Target, a lytic transglycosylase: MKKSLLALLAFSFSVQAAPQMCFTQAGRDFHIDPLLLTAIAIQESRLIPDAVNKANKNGSEDVCGMQINSSHYPELKRFNISRATLLHDPCLCVYTGAWVLARNFKAYGKNWDSVGMYNAGASVKNIGIRREYAKKIKSIYTILLTRQALLSPHPHPANDVKTVMNNKNPASPGE

Starting nanobody, numbered sequentially: DVQLVESGGGLVQPGGSLRLSCAASESIFGDYLMAWYRQGPGEQRELVAVILGGRYTRYADSVKGRFTISRDNAKNMVYLLMSNLRPEDTAVYYCNRSEDSPWGQGTQVTVSS

The predicted pose of the binder on its target:
Amino acid sequence: MKKSLLALLAFSFSVQAAPQMCFTQAGRDFHIDPLLLTAIAIQESRLIPDAVNKANKNGSEDVCGMQINSSHYPELKRFNISRATLLHDPCLCVYTGAWVLARNFKAYGKNWDSVGMYNAGASVKNIGIRREYAKKIKSIYTILLTRQALLSPHPHPANDVKTVMNNKNPASPGE
Amino acid sequence: DVQLVESGGGLVQPGGSLRLSCAASESIFGDYLMAWYRQGPGEQRELVAVILGGRYTRYADSVKGRFTISRDNAKNMVYLLMSNLRPEDTAVYYCNRSEDSPWGQGTQVTVSS
Repeated sequence: MKKSLLALLAFSFSVQAAPQMCFTQAGRDFHIDPLLLTAIAIQESRLIPDAVNKANKNGSEDVCGMQINSSHYPELKRFNISRATLLHDPCLCVYTGAWVLARNFKAYGKNWDSVGMYNAGASVKNIGIRREYAKKIKSIYTILLTRQALLSPHPHPANDVKTVMNNKNPASPGE
Repeated sequence: DVQLVESGGGLVQPGGSLRLSCAASESIFGDYLMAWYRQGPGEQRELVAVILGGRYTRYADSVKGRFTISRDNAKNMVYLLMSNLRPEDTAVYYCNRSEDSPWGQGTQVTVSS
């Protein structure tokens, strides 16, 4: 009786959670705001970790939550990262997308034009397309930042014990 | 040009351990995709381990569970901790980066009784 219960508890603790999109970990590793990575994934796939787009006019595809373009496959293959691993490992997909964005930042600076290059590349012919993309990402990012600020702990300094104890030095009316 | 210098190889008995080091001549902070490769006698160079972003790692099936890649950006170092070494791990080991840099001289690992 008691030994069977311990076996069930041990078995329950060995269950692994499915891999998830690791925006916080990847953002910290790449020194990119995790909310920016999240905004890109929302725009690209609506956070669907195994999304596939084959509708590109040049015959390329985009795969997984970050919509990694198949033009990256030859380079990624040298590091044993394949189409299949991107589709089956959501965290790898996020890391790969962060890597693409970080390369844009290294080459062209950390700015909204470089964010637009995630979609449209650096070509002068694509300036309009990448600026429209950057606007969409900035809009989503701004919403995520606002949500984070509103959900931040301890936003109310009034009526705490600290305020009462600090009344000995009230602020002077300034000139 | 970033120069990458491998070290820490040597002669070791089967079941032994070694830690390989890859020293960079300049900061590797912006080099988010680093890897170790190896080339055995008469063989082609093969991928051993990859580190992406600092904490995401992948391994060749032949070394999974025995080797660990890591990096220390403050020291401009990449490491390969090898444990439970086997004769088939005998090779020259090389580190490299995502931007197709020239190969270094490598470091010889020999696993023999």

Every structure and outcome here reflects a computer model's view of the interface, not a laboratory measurement.

In the starting nanobody, our first template, CDR1 residue Tyr32 rests against target Phe30 and Ala102, and its neighbour Leu33 against target Phe79 and Trp99. How does a candidate with p.Tyr32Met and p.Leu33Glu stack up on binding?

Result: It is predicted to fall far behind the template. No reliable pose emerges. Putting a charge against aromatic rings is probably costly, though either replacement could be responsible.

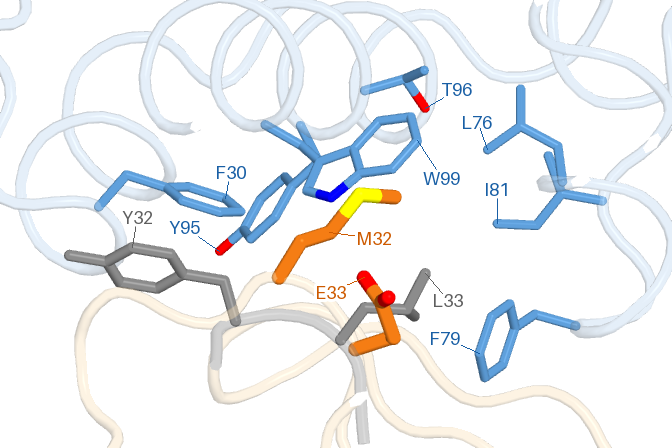
Replacements p.Tyr32Met and p.Leu33Glu near target Phe30, Phe79 and Trp99, with old side chains gray, new ones orange and target residues blue. The close-ups each come from a single predicted structure, whose polar contacts are dashed; the text follows the consensus of the predictions, so the two can differ.

Binder Leu52, in CDR2, contacts target Phe30, Tyr95 and Trp99, while CDR3 Ser98 grazes target Glu75, Arg78 and Phe79. Is combining p.Leu52Asp and p.Ser98Ile enhancing, neutral or detrimental?

Result: Strongly detrimental to predicted affinity. The candidate finds no dependable placement. Aspartate likely suits the aromatic patch poorly, and isoleucine may crowd its site.

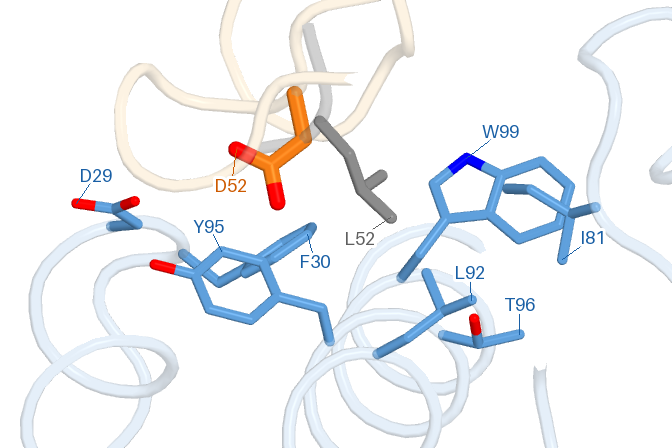
Replacement p.Leu52Asp, overlaid on the template's pose, near target Phe30, Tyr95 and Trp99.

Binder Leu33 lies against target Phe79 and Trp99, and CDR3 Arg97 sits near the similarly charged target Lys106. Do p.Leu33Ala and p.Arg97Lys weaken binding?

Result: Yes, in the model they do. Binder Ala33 still reaches both rings, while Lys97 only brushes target Phe79. Alanine may cover too little hydrophobic surface, although its effect is not isolated.

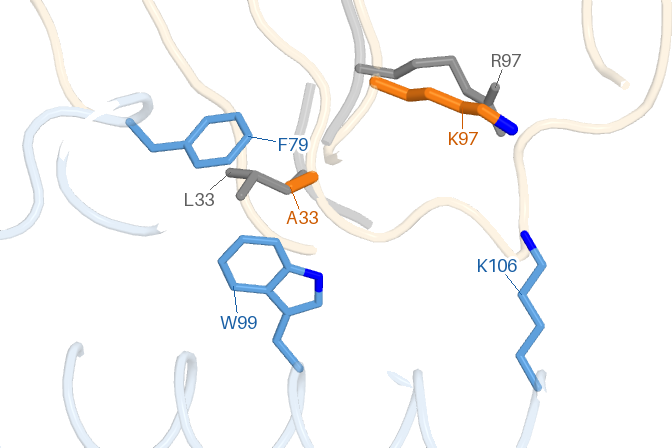
Replacements p.Leu33Ala and p.Arg97Lys with target Phe79, Trp99 and Lys106.

CDR2 Tyr56 hydrogen-bonds to target Asp89 and leans on Cys91, Leu92 and Tyr95; binder Ser98 makes only glancing contact. Would p.Tyr56Phe with p.Ser98Asn tighten or loosen the grip?

Result: Loosen it, by prediction. Binder Phe56 keeps the packing but lacks the hydroxyl that bonded to target Asp89, and binder Arg55 loses its bond to the backbone of target Gln25. These losses may outweigh new contacts from binder Asn98 and Arg58 to target Phe79 and Asp89, respectively.

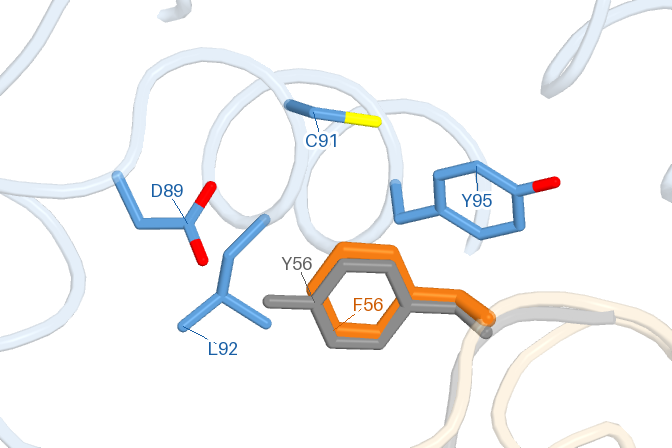
Replacement p.Tyr56Phe beside target Asp89, Cys91, Leu92 and Tyr95.

In CDR1, Phe29 touches target His31, and Tyr32 touches target Phe30 and Ala102. How does a candidate with p.Phe29Ser and p.Tyr32Thr compare with the template?

Result: It is expected to underperform. Binder Ser29 makes no lasting contact, Thr32 keeps only target Phe30, and binder Leu52 loses target Phe30 and Trp99. Removing two rings plausibly leaves this surface less well covered.

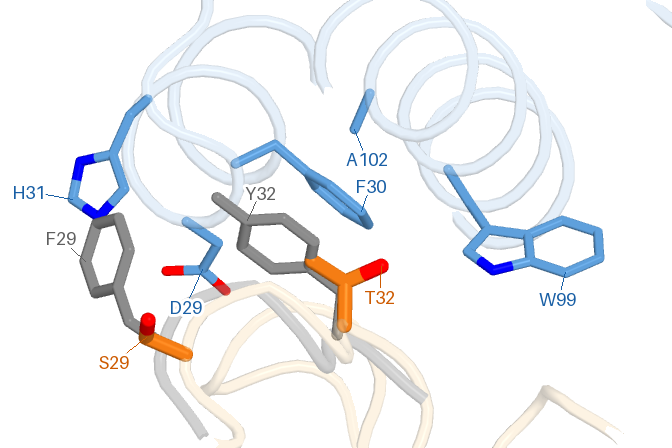
Replacements p.Phe29Ser and p.Tyr32Thr near target Phe30, His31 and Ala102.

CDR2 Arg58 hydrogen-bonds to the backbone of target Asn80, while binder Ser98 skims target Glu75, Arg78 and Phe79. Is p.Arg58Val with p.Ser98Phe harmful or helpful?

Result: Very harmful, the model suggests. Without a trustworthy pose, the lost bond and crowding by phenylalanine remain only possible causes.

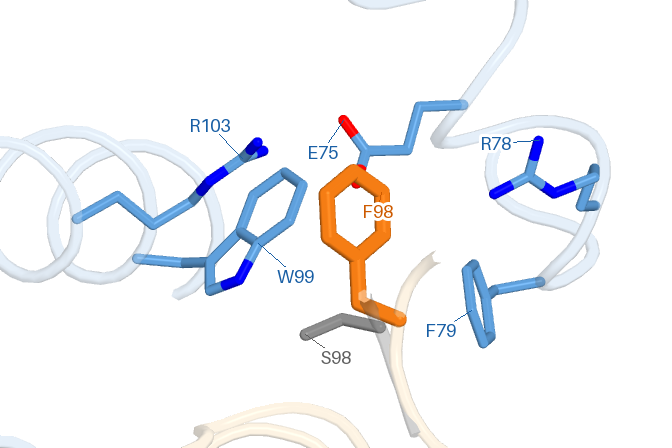
Replacement p.Ser98Phe, overlaid on the template's pose, near target Glu75, Arg78, Phe79 and Trp99.

CDR2 Gly54 scarcely reaches target Asp29, and binder Ser98 sits loosely by target Glu75, Arg78 and Phe79. Where do p.Gly54Glu and p.Ser98Ala place a candidate relative to the template?

Result: Ahead on predicted binding, so both replacements enter the template. Binder Glu54 contacts target Asp29 and His31, hydrogen-bonding to each, the former through its own backbone. Binder Ala98 nestles against target Glu75, Phe79 and Trp99, and the backbone of binder Arg97 bonds to target Arg78. Added bonds, a snug methyl group or both could explain the gain.

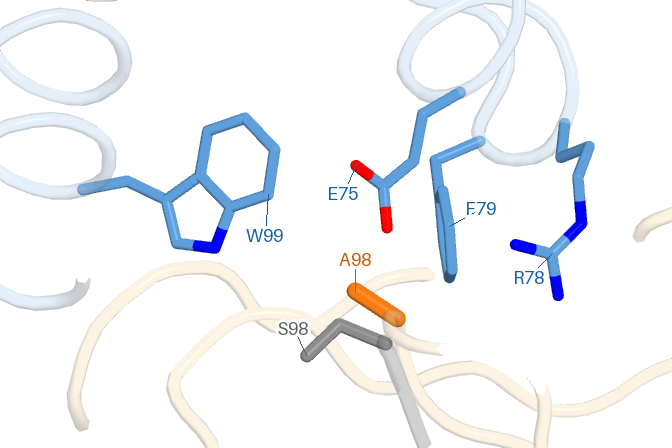
Replacement p.Ser98Ala among target Glu75, Arg78, Phe79 and Trp99.

Binder Leu52 occupies the aromatic patch around target Tyr95, and binder Gly53 lightly touches target Asp29 and Phe30. Would you class p.Leu52Asn with p.Gly53Lys as enhancing, neutral or detrimental?

Result: Severely detrimental to computed affinity. No convincing pose appears. A polar residue again replaces leucine on a hydrophobic surface, a likely mismatch, and lysine may not fit where glycine did.

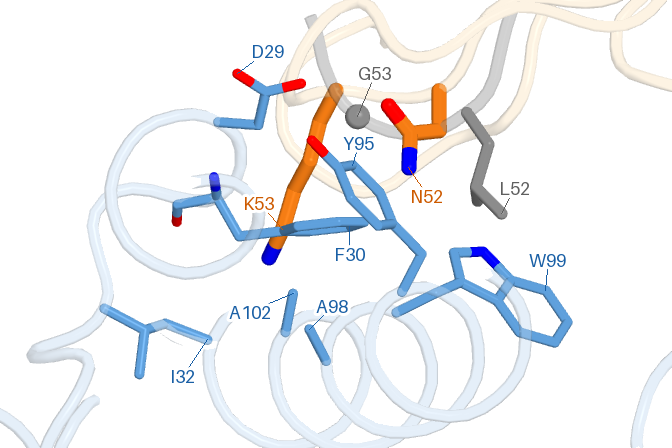
Replacements p.Leu52Asn and p.Gly53Lys, overlaid on the template's pose, near target Asp29, Phe30, Tyr95 and Trp99.

CDR1 Gly30 just reaches target Lys106, and CDR2 Val50 presses on target Phe79. Do p.Gly30Arg and p.Val50Asp weaken binding?

Result: Yes, modelled binding drops sharply. Binder Arg30 bonds to target His31 and the Asp29 backbone, but binder Asp50 hardly meets target Phe79, and framework Tyr37 loses its bond to the backbone of target Arg78. Trading a hydrophobic contact for a charge probably dominates.

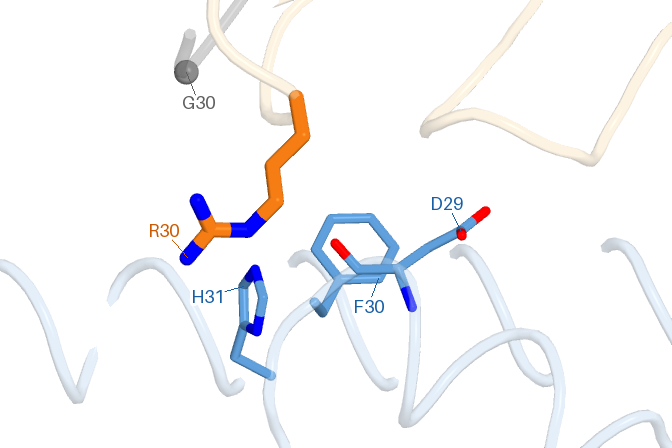
Replacement p.Gly30Arg near target Asp29, Phe30 and His31, with the old binder overlaid on the new pose.

Binder Gly30 has only its faint contact with target Lys106, while binder Ala98 fits against target Glu75, Phe79 and Trp99. Would p.Gly30Asn with p.Ala98Ser tighten or loosen the grip?

Result: Tighten it, the model predicts, and this candidate becomes the template. Binder Asn30 bonds to the backbone of target Asp29 and rests on Phe30; the restored binder Ser98 keeps target Phe79 and Trp99. Binder Asp31 gains a backbone bond to target Trp99, and binder Tyr32 swaps its packing for a bond to target Lys106. CDR1 may be settling more favorably, despite Phe29 leaving target His31.

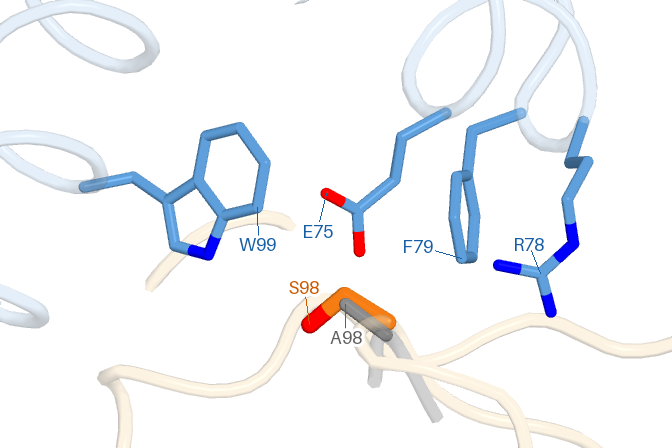
Replacement p.Ala98Ser beside target Glu75, Arg78, Phe79 and Trp99.

Binder Asp31 and Glu99 form salt bridges with target Lys106 and Arg103, respectively. How does a candidate carrying p.Asp31Ala and p.Glu99Gly perform?

Result: It is expected to match the template, which stays. Binder Ala31 retains the backbone bond to target Trp99 and contacts Ala102 and Lys106. The backbone of binder Gly99 bonds to target Glu75 and Arg78. The bridges seem dispensable, or the new contacts compensate.

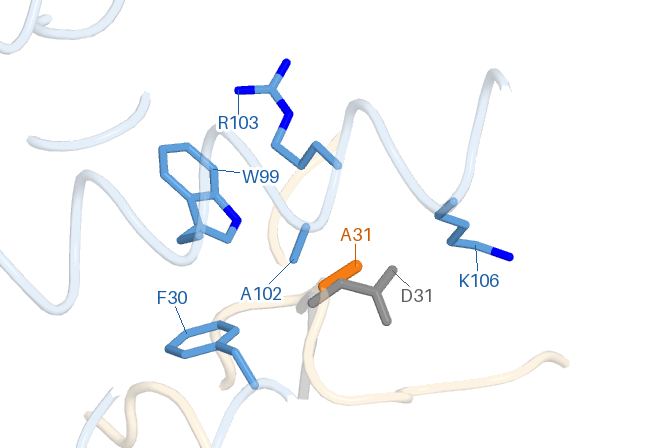
Replacement p.Asp31Ala near target Trp99, Ala102 and Lys106.

Binder Asp31 bonds to target Trp99 and Lys106, and binder Ser98 touches target Phe79 and Trp99. Is p.Asp31Phe with p.Ser98Tyr harmful or helpful?

Result: Very harmful, by prediction. The pose shifts: binder Tyr98 contacts target Glu75, Phe79 and Trp99, but binder Phe31 has no stable partner, and its neighbours Asn30 and Tyr32 lose hydrogen bonds. One or both rings may be too bulky.

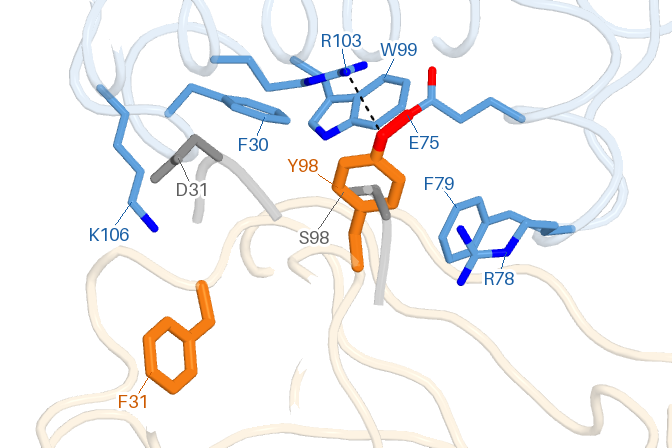
Replacements p.Asp31Phe and p.Ser98Tyr with target Glu75, Phe79, Trp99 and Lys106.

Binder Asp31 pairs with target Lys106, and the backbone of binder Glu54 bonds to target Asp29. How does p.Asp31Ile with p.Glu54Pro stack up against the template?

Result: Far behind on computed binding. Binder Ile31 makes much the same contacts as alanine did. Binder Pro54 still touches target Asp29, but both it and binder Arg55 lose their backbone bonds there. Proline, rigid and lacking an amide hydrogen, is the likelier cause.

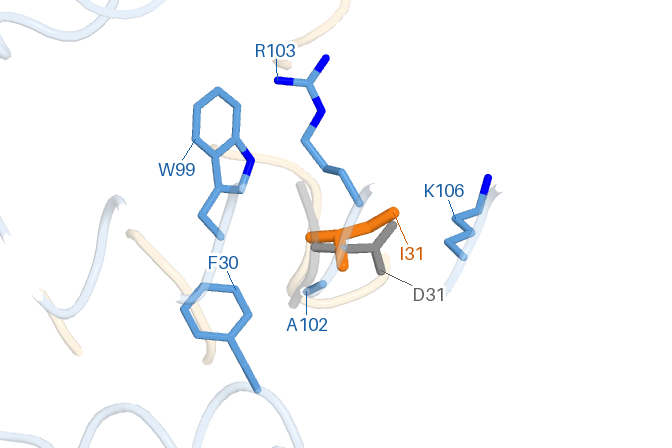
Replacement p.Asp31Ile near target Trp99, Ala102 and Lys106.

Binder Asp31 bridges to target Lys106, while binder Arg58 now lies along target Thr85 and Leu92. Is p.Asp31Ala with p.Arg58Lys enhancing, neutral or detrimental?

Result: About neutral for predicted affinity, leaving the template unchanged. Binder Ala31 again keeps its backbone bond, and Lys58 merely grazes target Asn80. A new salt bridge from binder Glu99 to target Lys106 may offset the lost one.

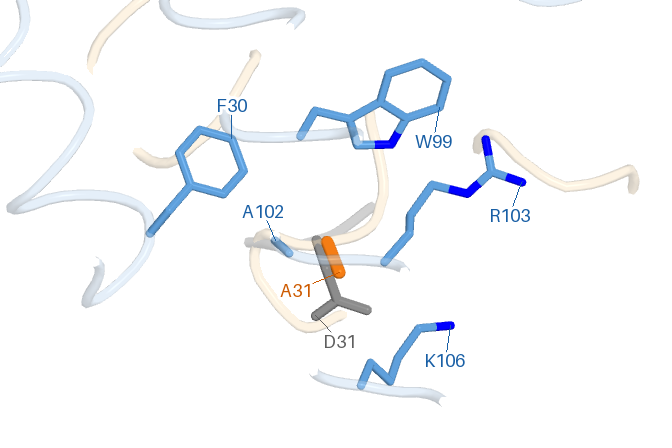
Replacement p.Asp31Ala beside target Trp99, Ala102, Arg103 and Lys106.

Binder Leu33 covers target Phe79 and Trp99; binder Glu99 pairs with target Arg103 and makes a backbone bond to target Glu75. Do p.Leu33Ile and p.Glu99Pro weaken binding?

Result: No, modelled binding looks unaffected, and the template stands. Binder Ile33 contacts both rings, probably because it preserves leucine's hydrophobic bulk. Binder Pro99 only skims target Glu75 and Arg78, again suggesting the glutamate is dispensable.

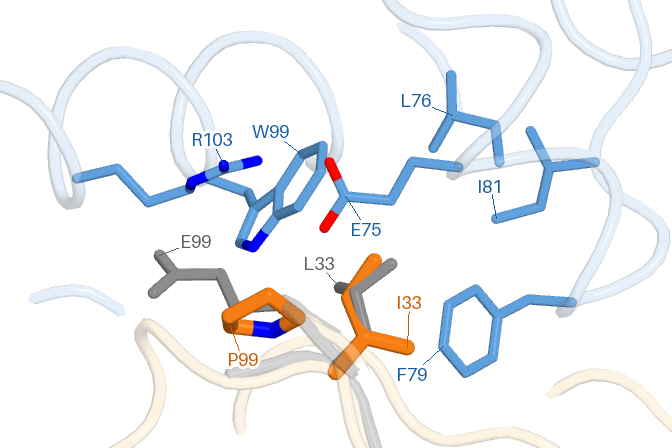
Replacements p.Leu33Ile and p.Glu99Pro with target Glu75, Phe79, Trp99 and Arg103.

The best design overall carries p.Gly30Asn and p.Gly54Glu and is predicted to bind far better than the start: DVQLVESGGGLVQPGGSLRLSCAASESIFNDYLMAWYRQGPGEQRELVAVILGERYTRYADSVKGRFTISRDNAKNMVYLLMSNLRPEDTAVYYCNRSEDSPWGQGTQVTVSS

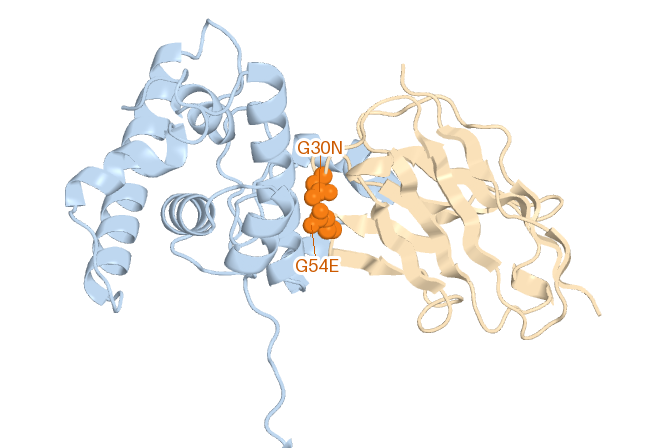
The final complex, with the target pale blue, the binder pale orange and the changed side chains, Asn30 and Glu54, as orange spheres.

What does this target want from a binder? The predictions favor hydrophobic side chains at binder positions 33, 50 and 52, facing target Phe79, Tyr95 and Trp99: leucine or isoleucine at 33, valine at 50 and leucine at 52. Around that core, they favor hydrogen bonds from binder Asn30, Glu54 and Arg55 to target Asp29, and from binder Tyr56 to target Asp89. Binder position 98 suits small serine or alanine, while the acids at 31 and 99 appear optional.

Because replacements came in pairs, individual causes remain inferred. The predictions nonetheless disfavor charged or polar residues in the binder's core, larger side chains at 98, proline at 54 and removing both rings at 29 and 32.